# Shaping a minibinder against an acyl-CoA thioester hydrolase

An exposed strand on a protein poses a double chemical problem. Its backbone offers hydrogen bonds to a partner in the proper register, while the greasy, polar and charged side chains around it each need suitable company. Here the strand belongs to an acyl-CoA thioester hydrolase from Micrococcaceae, and the partner is a 65-residue minibinder.

Target sequence: MITATIRPRIDDLGPAGHVHNTVLPAWFQEARHDLVEKFLTPQADNPLPLMIKEYTVTFHRELVLTPDVEIKIVVEKIGNSSFVLYEQAHQGGLLSCESRVVYIYVGSDNRPAPIPEDLRTYLKQHGAD

Starting binder: SKRFTITHTFGPRRKEGDKIVHKVKLRLTKGDIEVLVPEVKAANASGGDLIPRATEIALEKLKKQ

In silico complex, binder last:
Amino acid sequence: MITATIRPRIDDLGPAGHVHNTVLPAWFQEARHDLVEKFLTPQADNPLPLMIKEYTVTFHRELVLTPDVEIKIVVEKIGNSSFVLYEQAHQGGLLSCESRVVYIYVGSDNRPAPIPEDLRTYLKQHGAD
Amino acid sequence: SKRFTITHTFGPRRKEGDKIVHKVKLRLTKGDIEVLVPEVKAANASGGDLIPRATEIALEKLKKQ
């Protein structure tokens, strides 16, 4: 499981004192940085062999400046060429936002390709079975 | 506060010149209401930079309903 703690900034707030909804996807993207980095290759024609197939974000509650936001990410599912990340943002012990990201592993031809075994093993270490 | 969901559906990864391009369809759901937004186009390797922009477009469409 990947975890991160985010301290909201005053500039993340709208006029009502709530964190802008556009900020949450960016926080999730930062939190999955190390996971996505594992997929980088030295191949100039396909240095990042991932595409997003589907992204779903659900906003349950407004986020405010305090307390800090806790991010949790797990690998929910692993297919032959795809995997699903389930991402949560909690504030004050309450689930405020959740998302699912479906990634497809792609070859140089931009078509789905099997996830390499070393990367599959890495994904399994983060909550997939 | 009211719960809502934005679903982004990405088309195939394609090459245009030296850029990777995706088409994205958006669907916003708030309670029993569903809003479809026009297809948007983005250029990055994974399509991930679209998500903040697509969220903004969906929210603007919701306000105009």

All structures and all effects of sequence changes are computed predictions, not measurements.

At the start, the binder's first strand pairs with the backbone of target K53, Y55, V57 and F59. Binder R13 reaches the target's loops, and the binder's helix lies against target N21, T22 and P25. Every swap is in the binder, and each trial builds on the best design so far.

## Trial 1: T7K+G47Q

The binder carrying T7K+G47Q is predicted to outperform the starting design. Binder T7 only rests against target E54, whereas lysine adds a salt bridge. Binder G47 grazes target I52, whereas glutamine packs against target M51 and I52 and hydrogen-bonds to the latter's backbone. Either gain could be responsible, and both swaps are kept.

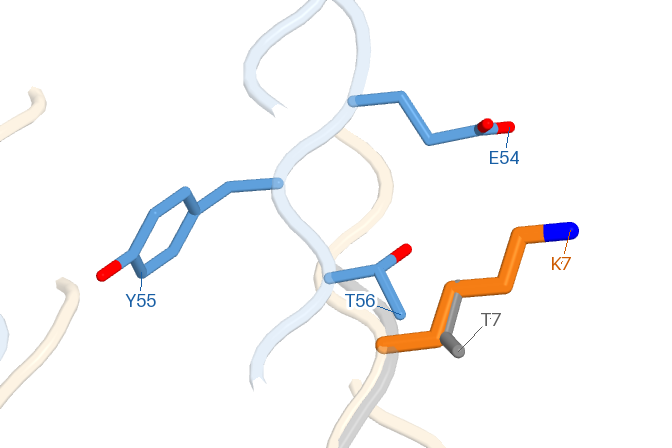
T7K beside target E54, Y55 and T56, with the old side chain gray, the new one orange and target residues blue. The close-ups each come from a single predicted structure, whose polar contacts are dashed; a bond that most other predictions lack is treated as absent in the text.

## Trial 2: G48Q

Following G48Q, the target is expected to be bound about as well as by the best design so far. Glycine scarcely reaches target Q29, while glutamine hydrogen-bonds to target Q29 and R32. Such bonds may only repay the cost of displacing water. The swap is set aside.

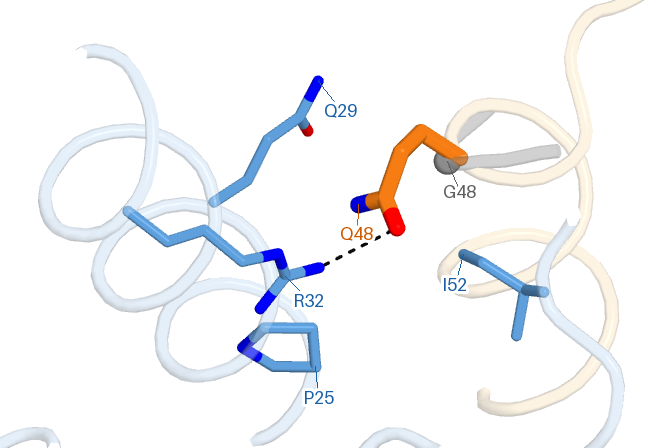
G48Q with target P25, Q29, R32 and I52.

## Trial 3: F4M

Predicted affinity with F4M is improved. Both residues pair with the backbone of target F59 and pack against it, so the contacts do not explain the gain. Flexible methionine may settle more easily than a rigid ring. F4M is kept.

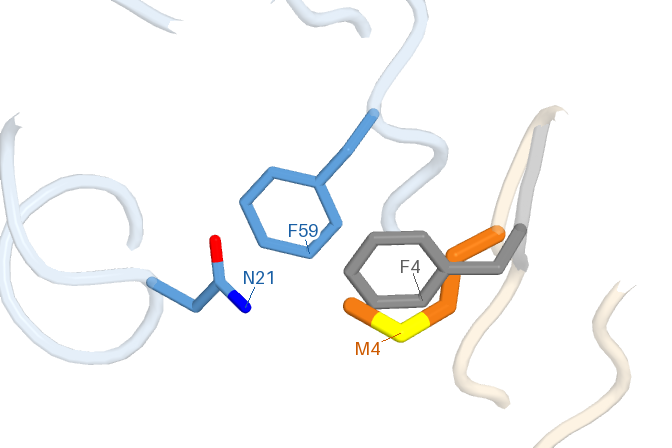
F4M beside target N21 and F59.

## Trial 4: P52H

The binder bearing P52H falls far below the best design so far in predicted binding. Proline rests on target T22, but the variant cannot be placed reliably on the target, leaving the cause unknown. Proline stays.

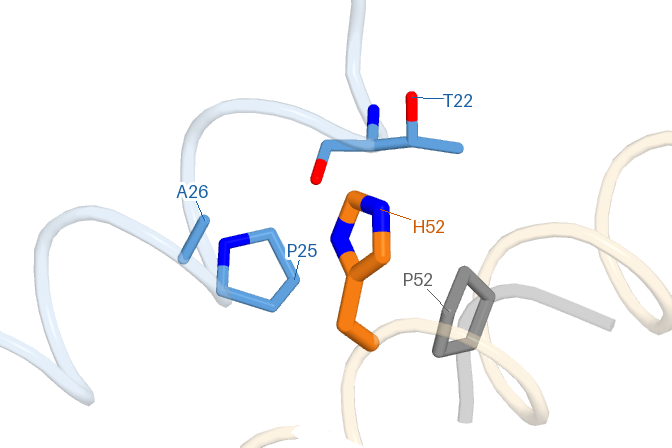
P52H with target T22, P25 and A26.

## Trial 5: R3P+G11K

The computed effect of R3P+G11K on binding is strongly unfavorable. Beforehand, binder R3 contacts target T58 and hydrogen-bonds to target H60, while binder G11 brushes target M51. The variant has no dependable placement. Adding proline or removing glycine could strain the loops flanking the pairing strand, and neither swap is kept.

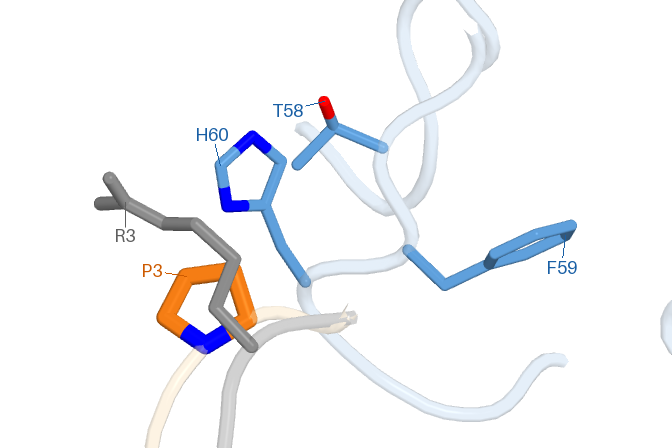
R3P near target T58, F59 and H60.

## Trial 6: H8N+R13V

The binder carrying H8N+R13V is predicted to underperform the best design so far by a wide margin. Binder H8 packs against target Y55, and binder R13 hydrogen-bonds to target N46 and N110. Shorter side chains may forfeit these contacts, but the variant's position is too uncertain to tell. Both are dropped.

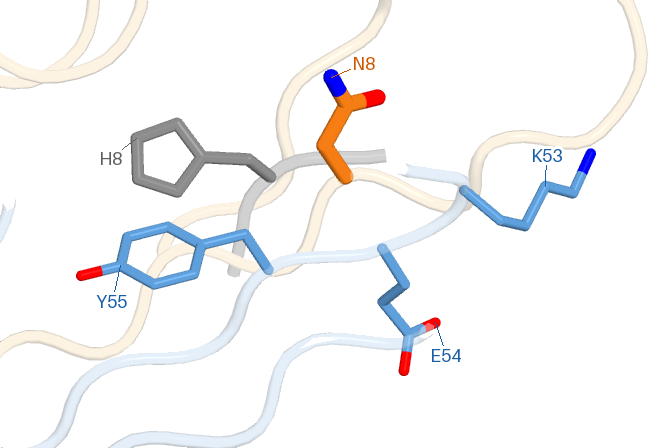
H8N, laid onto the earlier design's pose, with target K53, E54 and Y55.

## Trial 7: L26A+G48Q

Following L26A+G48Q, the target is expected to be bound better than by the best design so far. Binder position 26, in the third strand, has no lasting target contact before or after. Unlike glycine, binder Q48 packs against target Q29 and hydrogen-bonds to target R32 and the backbone of target P25. Since G48Q alone is neutral in trial 2, L26A may help indirectly through the binder's fold, though it is not tested alone. Both are kept.

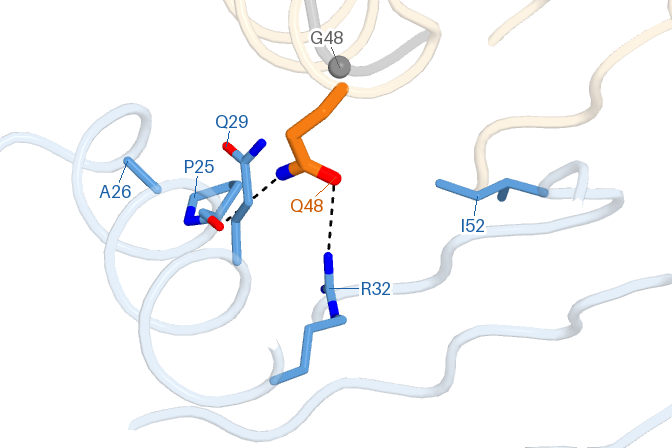
G48Q among target P25, A26, Q29 and R32.

## Trial 8: T5I+K7W

Predicted affinity with T5I+K7W is severely compromised. Isoleucine replaces a hydrogen bond to target T58 with simple packing. Tryptophan gives up the salt bridge to target E54 and lies against target T56. A bulky neutral ring may suit this spot poorly, but the trial cannot separate the swaps. Neither is kept.

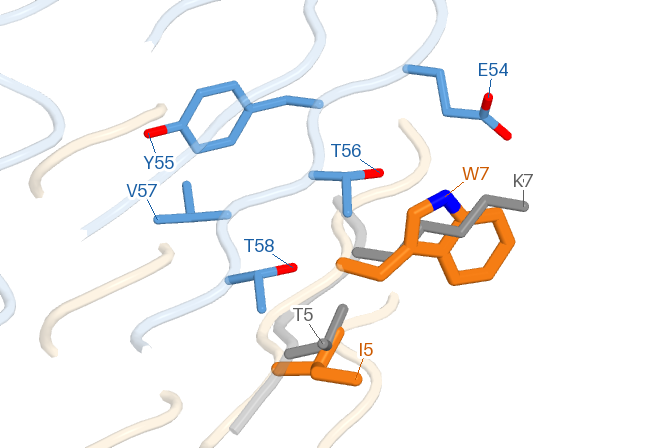
K7W and T5I along target E54 to T58.

## Trial 9: R13T+Q47W

The binder bearing R13T+Q47W underperforms the best design so far in modelled binding. Binder R13 hydrogen-bonds to target N46 and N110 and the backbone of target L48 and L50, whereas threonine only touches target M51. Tryptophan still meets target I52 but loses glutamine's bond to its backbone, and binder Q48 loses its hydrogen bonds too. This thinning of polar contacts plausibly explains the decline, and both swaps are dropped.

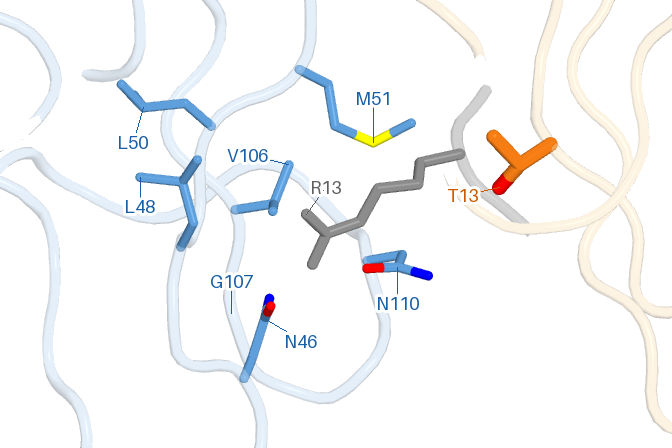
R13T with target N46, L48, L50, M51 and N110.

## Trial 10: T5I+Q48A

The computed effect of T5I+Q48A on binding is roughly null. Isoleucine again trades the hydrogen bond to target T58 for packing, and binder I6 gains contact with target F59. Alanine sheds the bonds to target P25 and R32. Unless opposing effects cancel, these bonds are dispensable, which makes K7W the likelier cause of the loss in trial 8. The design stays unchanged.

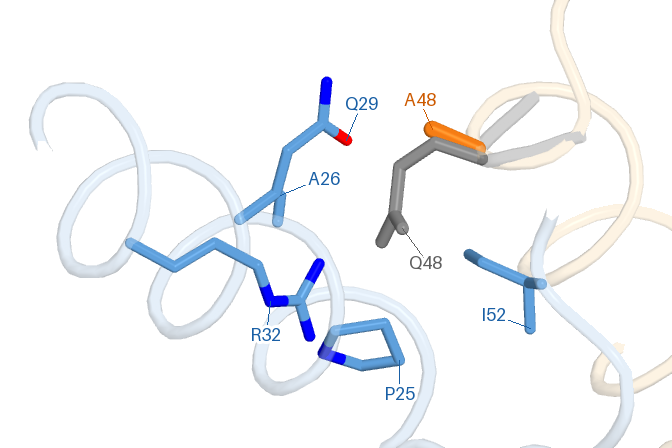
Q48A facing target P25, A26, Q29 and R32.

## Trial 11: R3E+F10D

The binder carrying R3E+F10D is predicted to bind far less well than the best design so far. Binder position 3 shifts from target T58 and H60 to target T56. Binder F10 covers target I52 and K53 and pairs with the latter's backbone, whereas aspartate merely skims target M51. A small charged group probably cannot replace that nonpolar surface, although the charge reversal at position 3 may also hurt. Both are discarded.

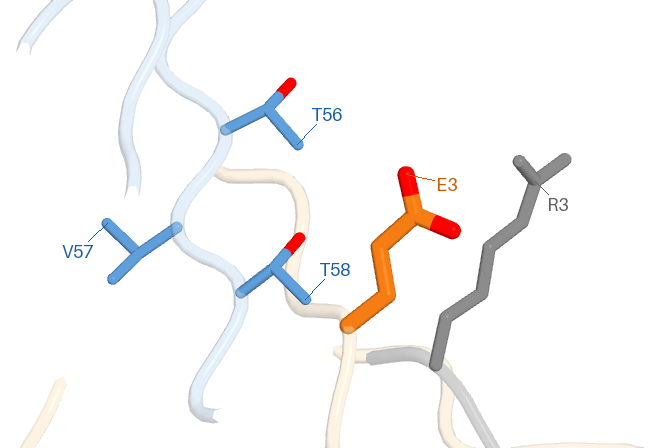
R3E with target T56, V57 and T58, the old binder laid onto the new pose.

## Trial 12: P52H

Following P52H, the target is now expected to be bound better than by the best design so far. Histidine, like proline, rests on target T22. Binder F10 gains a backbone hydrogen bond to target K53, while binder K7 loses packing against target E54 and binder Q48 loses its bond to target R32.

These small shifts do not clearly explain the reversal from trial 4. The binder receiving the swap differs only by L26A+G48Q, so the value of P52H appears to depend on the surrounding sequence. It is kept.

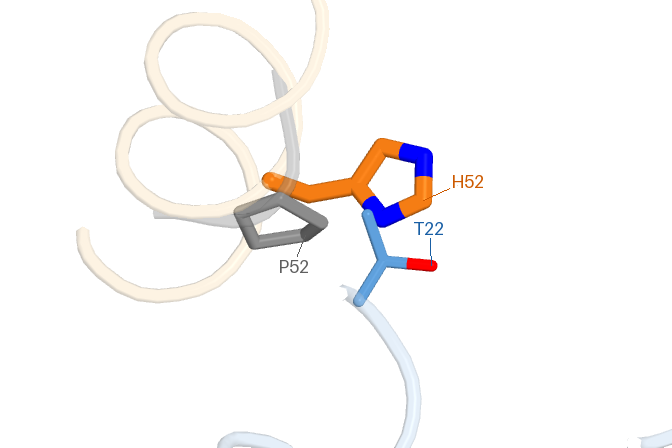
P52H beside target T22.

## Trial 13: Q47M+L59S

Predicted affinity with Q47M+L59S is compromised. Methionine preserves packing against target M51 and I52 but loses the hydrogen bond to the target backbone. Serine bonds to target N21, which leucine hardly reaches. As in trial 9, losing binder Q47 accompanies a decline, suggesting that its amide matters, though neither trial isolates it. Both swaps are dropped.

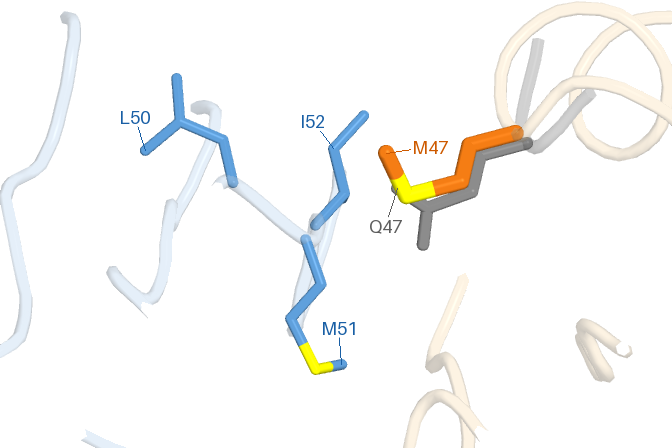
Q47M with target L50, M51 and I52.

## Trial 14: H8F+Q48L

The binder bearing H8F+Q48L performs much like the best design so far in modelled binding. Phenylalanine keeps the backbone pairing and packing with target Y55, without histidine's side-chain hydrogen bond. Leucine exchanges a bond to target P25 for packing across target P25, A26 and Q29. Nonpolar contact seems an adequate substitute, but neither swap is adopted.

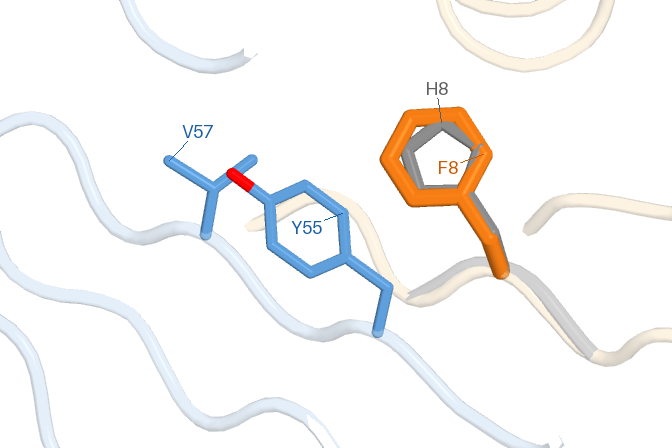
H8F beside target Y55 and V57.

## Trial 15: H8L+I51S

The computed effect of H8L+I51S on binding is unfavorable. Leucine, like phenylalanine, retains pairing and packing with target Y55. Binder I51 also presses against that tyrosine, but serine scarcely reaches it. Lost hydrophobic cover from the helix is thus the likelier cause, and neither swap is kept.

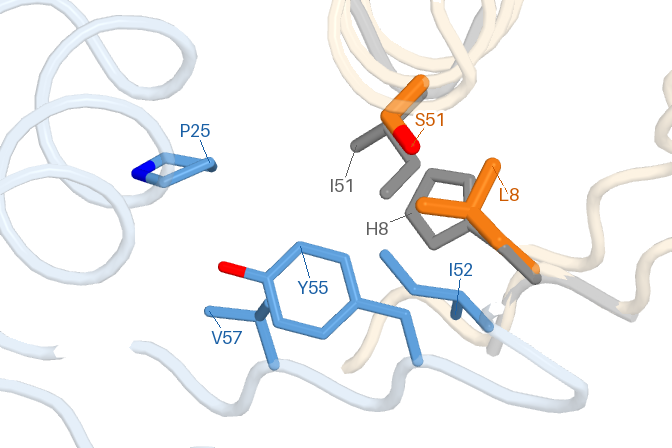
H8L and I51S with target P25, I52, Y55 and V57.

## Trial 16: K2L+R14P

The binder carrying K2L+R14P is predicted to fall far short of the best design so far. Binder position 2 only grazes the target around F59 either way, and proline loses just a faint contact with target N110. The contacts explain little, but proline lacks a backbone NH and may disrupt the binder's second strand. Both are discarded.

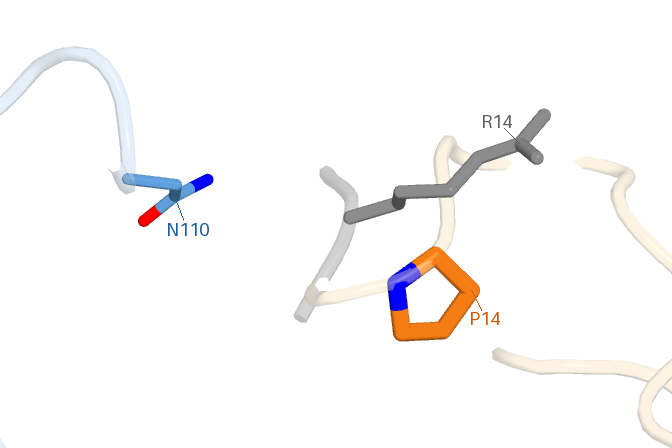
R14P near target N110.

## Trial 17: H8M

Following H8M, the target is expected to be bound about as well as before. Methionine keeps pairing and packing with target Y55, so histidine's side-chain hydrogen bond appears optional. The salt bridge from binder K7 to target E54 also disappears, suggesting that its loss alone does not explain trial 8. Histidine stays.

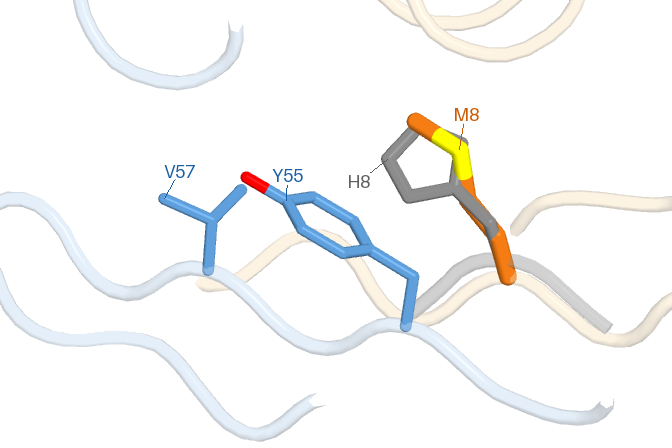
H8M beside target Y55 and V57.

## Trial 18: I6Y

Predicted affinity with I6Y is compromised. Tyrosine retains backbone pairing with target V57, touches target F59 and hydrogen-bonds to target N21. However, binder M4 stops packing against target F59, and binder H8 loses its side-chain contacts with target Y55. The larger ring seems to gain contacts at its neighbors' expense, so isoleucine stays.

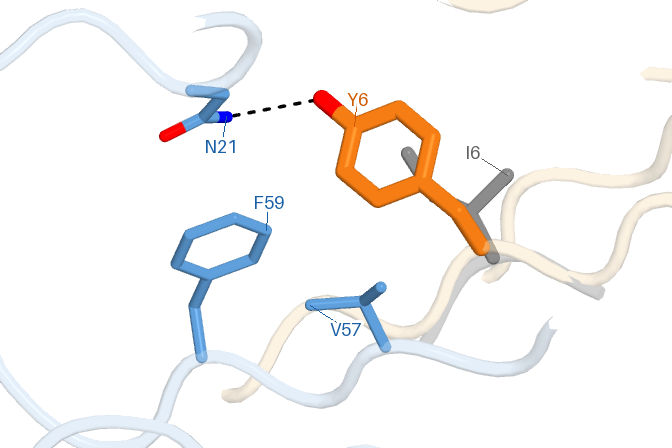
I6Y among target N21, V57 and F59.

## Trial 19: R13F+R14N

The binder bearing R13F+R14N underperforms the best design so far in predicted binding. Phenylalanine still meets target M51 but cannot reproduce arginine's hydrogen bonds to target N46, L48 and N110. Asparagine gives up only a glancing contact with target N110, so position 13 probably matters more. Neither swap is kept.

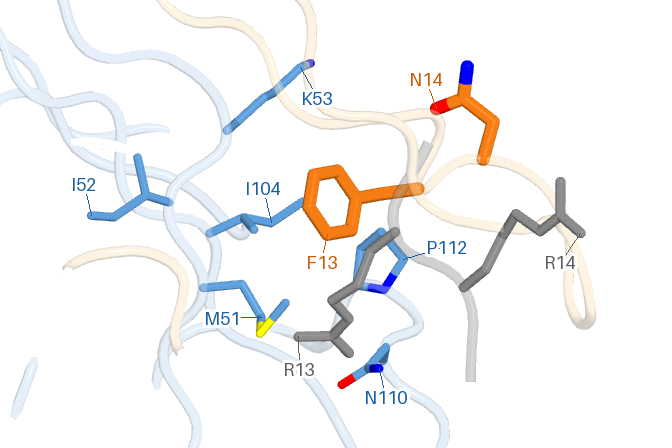
R13F and R14N with target M51, I52, K53 and N110, the old binder laid onto the new pose.

## The resulting design

The overall best is the design from trial 12. It carries F4M+T7K+L26A+G47Q+G48Q+P52H and is predicted to bind far better than the start, with a confidently modelled interface.

Final binder: SKRMTIKHTFGPRRKEGDKIVHKVKARLTKGDIEVLVPEVKAANASQQDLIHRATEIALEKLKKQ

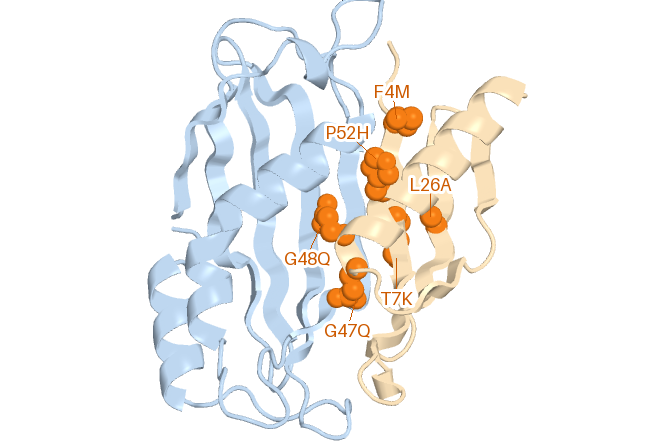
The whole final complex, with the target pale blue, the binder pale orange and side chains that differ from the start as orange spheres.

## What this target wants from a binder

The predictions favor a strand whose positions 4, 6, 8 and 10 pair with target F59, V57, Y55 and K53. On the binder, they prefer methionine to phenylalanine at 4 and isoleucine to tyrosine at 6. Position 8 accepts histidine, methionine or apparently phenylalanine, each packing against target Y55.

Paired swaps suggest, less directly, a preference for binder K7 beside acidic target E54, nonpolar binder F10 and I51 over target I52 and Y55, binder R13 bonding into the target's loops, and binder Q47 reaching the backbone of target I52. Binder positions 5 and 48 look tolerant, while histidine at 52 is favored only with L26A+G48Q present.

The predictions disfavor variants that strip hydrogen bonds from binder positions 13 and 47, put small polar residues at 10 or 51, place bulky rings at 6 or 7, or introduce proline at 3 or 14.